# Reading a minibinder interface through its mutants

Our target is a Roadblock/LAMTOR2 domain-containing protein from Actinomycetes, possibly just one domain of it: MDKEAVLKELTALRADVPGVTETATASVDGMLLVADTDEARPDVLAALAATTLGLGKSTGHETGMGELREVVVRCAGGHIVVYAVGKKALMVVLGDEGLDVARLHVRSRTTVQNLADLVEP

Our starting design is a minibinder of 64 residues: SRPEYKPGSDDTTPEEFLENGRGVAEILREELGPVLPPGVFRAMMADYRAKVAERYRDFLAARA

Let's look at the site. A target helix presents P42, D43, V44, A47, L48, T51 and G54, with R41 just before it. Nearby, S27 on a strand leads into a loop of V28, D29, G30, M31 and L32, followed by L33 on a strand. M1, K3 and K88 complete the surface.

The structures and changes in binding I describe are all computed, with none measured in a laboratory. Each mutant is made from the running best and compared with it. At first that is the starting design, which cannot be placed on the target with confidence.

## 1. K6N

We begin with K6N, which swaps a lysine in a binder loop for a shorter, neutral asparagine. Without a dependable structure of the complex, I can't tell you what the lysine touches.

Following K6N, the target is predicted to be bound about as well as by the running best. The mutant's placement is uncertain too, so there are no contacts to interpret. We keep the starting design.

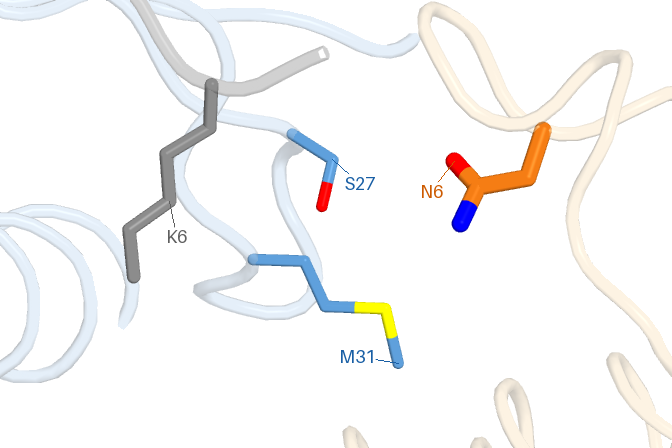
K6N with target S27 and M31, the old binder laid onto the new pose, with the old side chain gray, the new one orange and target residues blue. The close-ups each come from a single predicted structure, whose polar contacts are dashed; some don't hold up in repeat predictions, and the text doesn't count them.

## 2. Y48N

Y48N replaces a bulky tyrosine in the binder's second helix with a small amide. Again, the old residue's contacts are unknown.

Y48N renders the binder far more potent in its predicted binding. We now have a credible complex, in which N48 makes a hydrogen bond to the backbone of target D29. Asparagine probably fits close against this loop, where a tyrosine ring may lack room. This mutant becomes the running best.

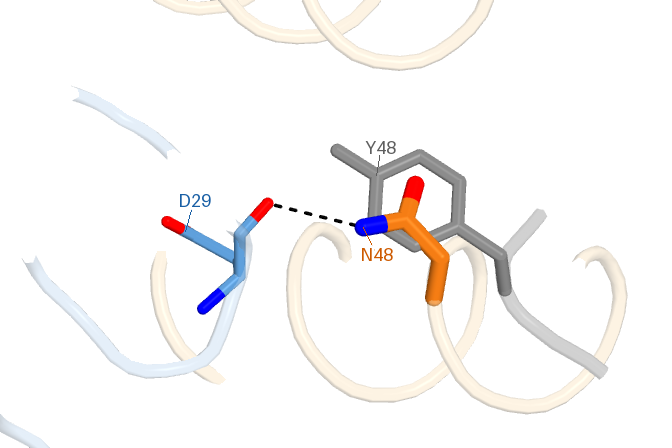
Y48N, shown with target D29.

## 3. F17Y/R55P

Here two mutations arrive together. F17, in the binder's first helix, rests against target M31. R55, in the second, lies against target S27 and D29, with a hydrogen bond to the serine and a salt bridge to the aspartate.

The predicted change in binding for F17Y/R55P is a large decrease, and the binder no longer has a reliable position. Proline cannot supply arginine's polar contacts and tends to break helices, while tyrosine adds a hydroxyl at a nonpolar contact. Either could be responsible, and we keep neither.

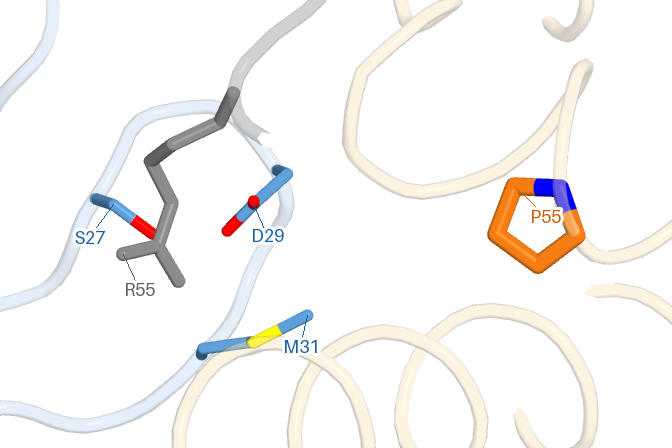
R55P with target S27, D29 and M31, the mutant laid onto the earlier design's pose.

## 4. L28V

Now consider L28, which sits in the binder's first helix and touches target A47. L28V keeps it hydrophobic but takes away a carbon.

With L28V, the target is expected to be bound far worse than by the running best, and the arrangement of the complex becomes uncertain. Alanine projects very little, so its partner may need leucine's reach. Valine is also less comfortable in a helix. L28 stays.

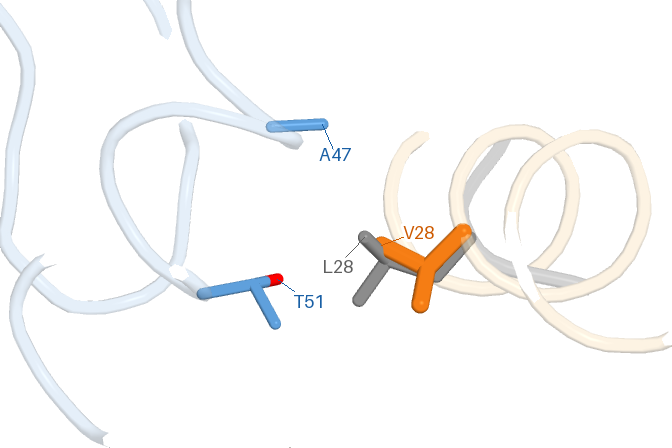
L28V, shown with target A47 and T51.

## 5. R55H

We return to binder R55, with its hydrogen bond to target S27 and salt bridge to target D29, and put histidine there.

R55H makes the binder more potent in its modelled binding. H55 lies against D29 and hydrogen-bonds to it, while the salt bridge and the S27 contacts are gone. So a salt bridge seems unnecessary here, perhaps because a compact ring can meet the aspartate with less flexibility to give up. We carry R55H forward.

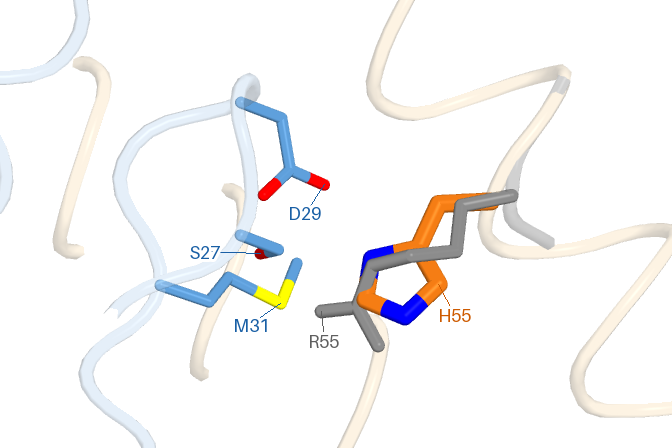
R55H, shown with target S27, D29 and M31.

## 6. Y5L

Y5, in the loop near the binder's N terminus, leans on target K3. Y5L trades its ring for a branched aliphatic side chain.

The computed change in binding for Y5L is essentially none. L5 finds no lasting partner, and binder K6 loses its packing and salt bridge with target D43. Those contacts apparently contribute little in this design. The running best is unchanged.

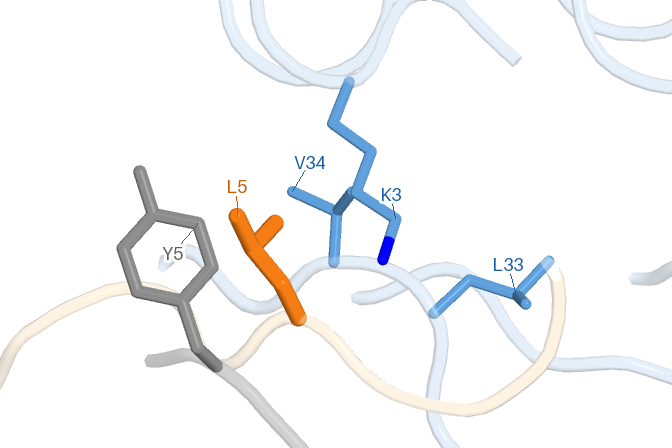
Y5L, shown with target K3, L33 and V34.

## 7. F17D

F17D takes the first-helix phenylalanine that rests on target M31 and substitutes a short, charged aspartate.

After F17D, the target is predicted to be bound far more weakly than by the running best, and no trustworthy placement emerges. Methionine suits a nonpolar neighbour, so the likely cost is losing the ring and bringing in a charge that prefers water. We retain F17.

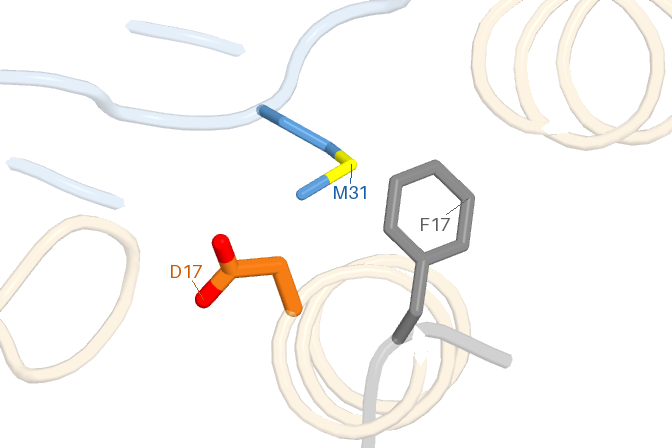
F17D, shown with target M31.

## 8. M44V

M44, in the binder's second helix, touches target T51. M44V shortens that side chain and branches it.

M44V renders the binder more potent, according to the prediction. V44 still touches T51, while binder P3 loses contact with target L7, and binder K6 loses its packing and salt bridge with target D43. These contacts don't explain the gain, though a compact residue may simply fit better beside the threonine. M44V joins the running best.

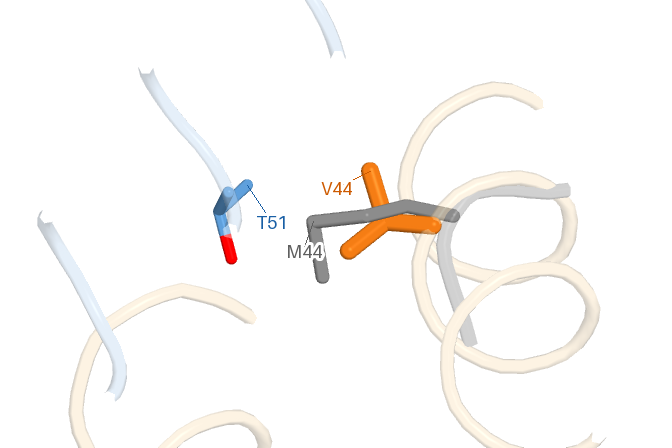
M44V, shown with target T51.

## 9. L32M

Over in the binder's first helix, L32 nestles against target L48 and T51. L32M offers similar bulk in an unbranched chain.

For L32M, the predicted change in binding is a decrease. M32 has the same partners, so the contacts alone give no explanation. One possibility is that leucine fills this space more snugly than flexible methionine. We stay with L32.

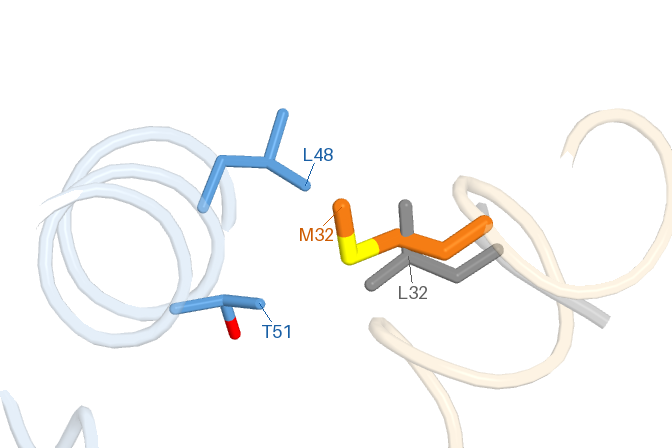
L32M, shown with target L48 and T51.

## 10. E4I

Binder E4, in the N-terminal loop, only grazes target P42. E4I replaces its charge with a hydrophobic group.

Following E4I, the target is expected to be bound about as well as before. I4 rests on P42 and forms a backbone-to-backbone hydrogen bond with target A35. Binder K6 makes the same kind of bond with target L33, and binder P3 regains target L7. Notice that added contacts need not improve predicted binding. We leave E4I behind.

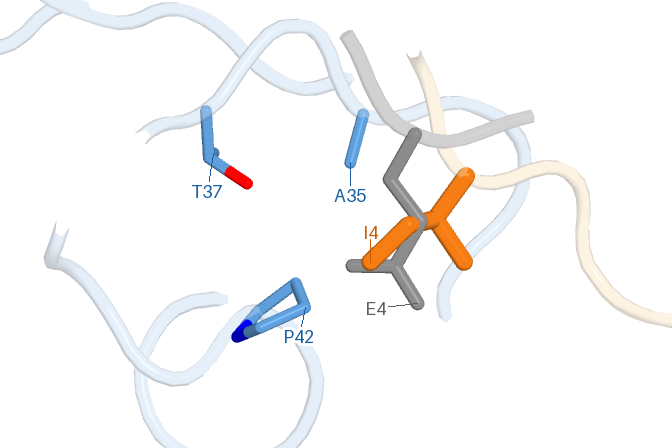
E4I, shown with target A35, T37 and P42.

## 11. G21R/E54Q

This mutant alters both binder helices. G21, in the first, just brushes target M31, and E54, in the second, forms a salt bridge with target K88.

G21R/E54Q leaves the binder far less potent in its computed binding. R21 lies against target D29 and M31 and forms a salt bridge with D29, while Q54 has no persistent contact. In the binder's loop, K6 and G8 gain backbone hydrogen bonds with target A35 and L33 respectively, and D10 gains a salt bridge with target K3.

But binder F17 comes off M31, and binder L32 comes off target T51. Arginine may wedge the surfaces apart, the lost K88 bridge may matter, or both. Neither mutation goes forward.

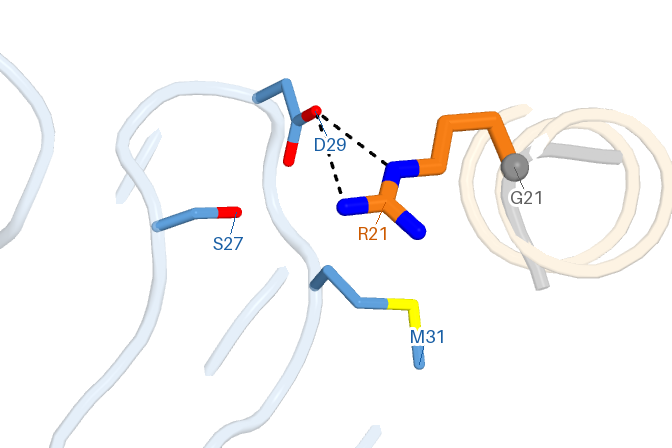
G21R, shown with target S27, D29 and M31.

## 12. Y5L/G8L

Y5L/G8L puts two leucines into the binder's N-terminal loop. In the running best, Y5 now has no consistent partner, and G8 only skims target K3.

The modelled change in binding for this pair is an increase. L5 touches target D43 and hydrogen-bonds to it through its own backbone. L8 settles on target M31 and L33, and its backbone bonds to target K3 and to the backbone of target L32. Binder E4, P7 and V52 also gain packing against target D43, L32 and M31 respectively.

A hydrophobic side chain at position 8 plausibly anchors the loop. Y5L alone makes little difference in mutant 6, but that design still has M44, so we can't cleanly divide the credit. We carry both forward.

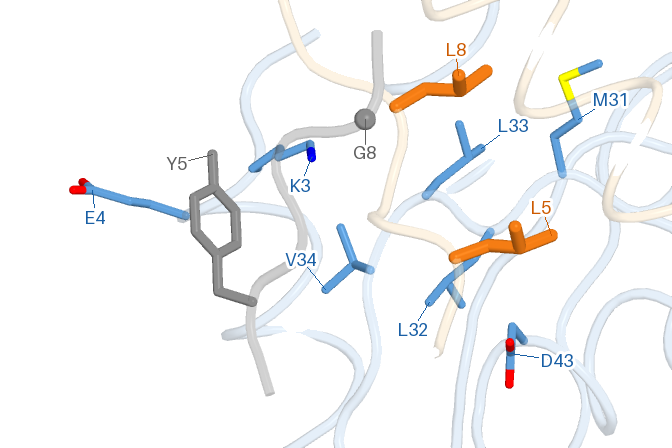
Y5L/G8L, shown with target K3, E4, M31, L32, L33, V34 and D43.

## 13. E4T/E31F

Binder E4 now forms a salt bridge with target R41 while lying against the like-charged target D43. E31, in the binder's first helix, touches target V44 and L48.

E4T/E31F is predicted to make the binder neither appreciably more nor less potent. T4 keeps only the D43 packing, and F31 meets the same residues as the glutamate. Losing an attraction and a repulsion together may balance out, although the two mutations could also offset each other. We keep the running best.

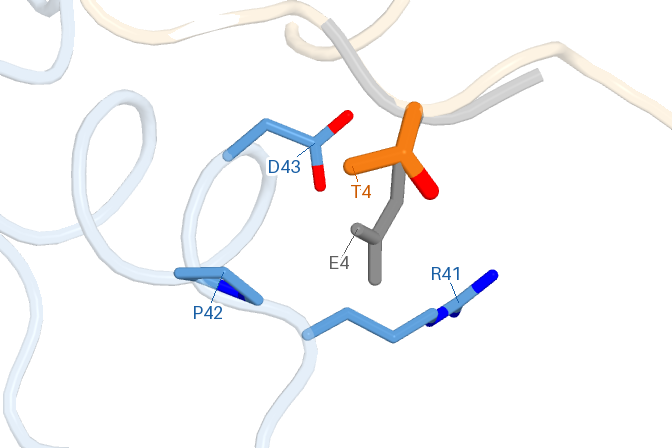
E4T, shown with target R41, P42 and D43.

## 14. V24Q

V24, in the binder's first helix, sits against target G30 and M31. V24Q makes it longer and polar.

The expected change in binding for V24Q is a decrease. Q24 hydrogen-bonds to the backbone of target D29 and touches target G30 and A47, but both it and binder N20 lose contact with M31. The new bond probably fails to repay the lost packing on the methionine. V24 remains.

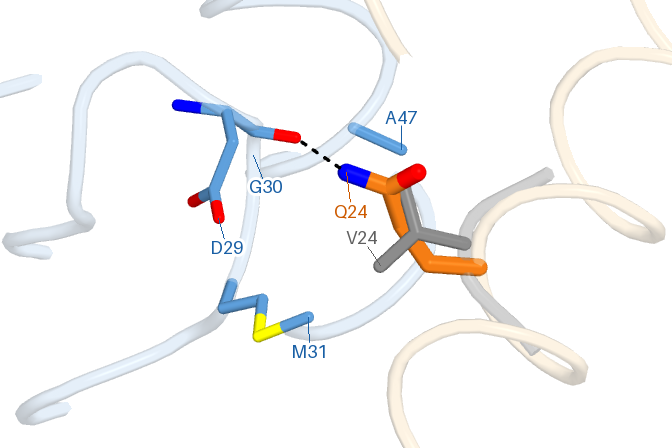
V24Q, shown with target D29, G30, M31 and A47.

## 15. E4I

We meet E4I again in a different setting, with the loop's glutamate now paired with target R41 and pressed close to target D43.

With E4I, the target is predicted to be bound about as well as by the running best. I4 contacts target P42 and D43, giving up both the salt bridge and the charge repulsion. The position seems tolerant, and we leave it as glutamate.

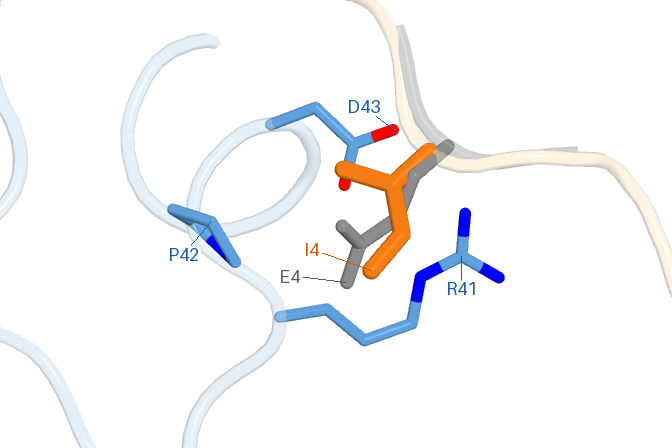
E4I, shown with target R41, P42 and D43.

## 16. V44R/D58E

Both mutations lie in the binder's second helix, where V44 touches target T51 and D58 forms a salt bridge with target K88.

V44R/D58E renders the binder less potent in its predicted binding. R44 leaves T51 for target L55, while E58 keeps the salt bridge and adds packing against K88. I suspect the long, charged arginine suits this spot poorly, but neither mutation is tested alone. We adopt neither.

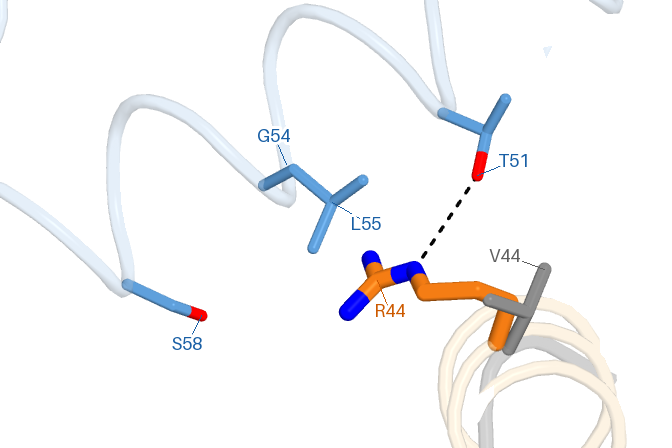
V44R, shown with target T51, G54, L55 and S58.

## The resulting design

The overall best is mutant 12, which carries Y5L/G8L/M44V/Y48N/R55H relative to the start: SRPELKPLSDDTTPEEFLENGRGVAEILREELGPVLPPGVFRAVMADNRAKVAEHYRDFLAARA

It is predicted to bind far better than the starting design, and its interface is modelled with confidence.

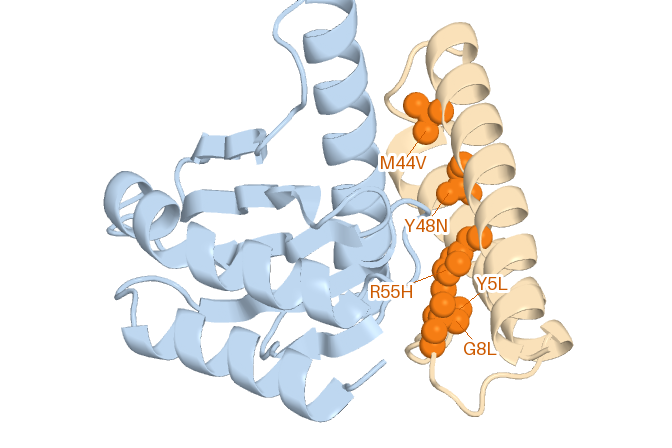
The whole final complex, with the target pale blue, the binder pale orange and side chains that differ from the start as orange spheres.

## What this target wants

So what should you take away? The predictions favor well-fitted nonpolar side chains in two areas. Around target M31, these are binder F17 and V24, supported by V52 and a loop carrying L8 together with L5. Along the target helix, they are leucine at binder position 28 against A47, leucine at 32 against L48 and T51, and a compact valine at 44 against T51.

At target D29, the predictions favor modestly sized hydrogen-bonding partners: asparagine at binder position 48 and histidine at 55. Binder E54 and D58 face target K88 with complementary charge, though their separate worth is untested. Binder position 4 appears to leave you some freedom.

The predictions argue against putting polar or charged groups at binder positions 17 and 24, shortening L28, or exchanging L32 for methionine. Proline at 55 and arginine at 21 or 44 are suspect too, though only from paired mutations. Above all, they favor preserving the packing on target M31 and the target helix over trading it for another hydrogen bond or salt bridge.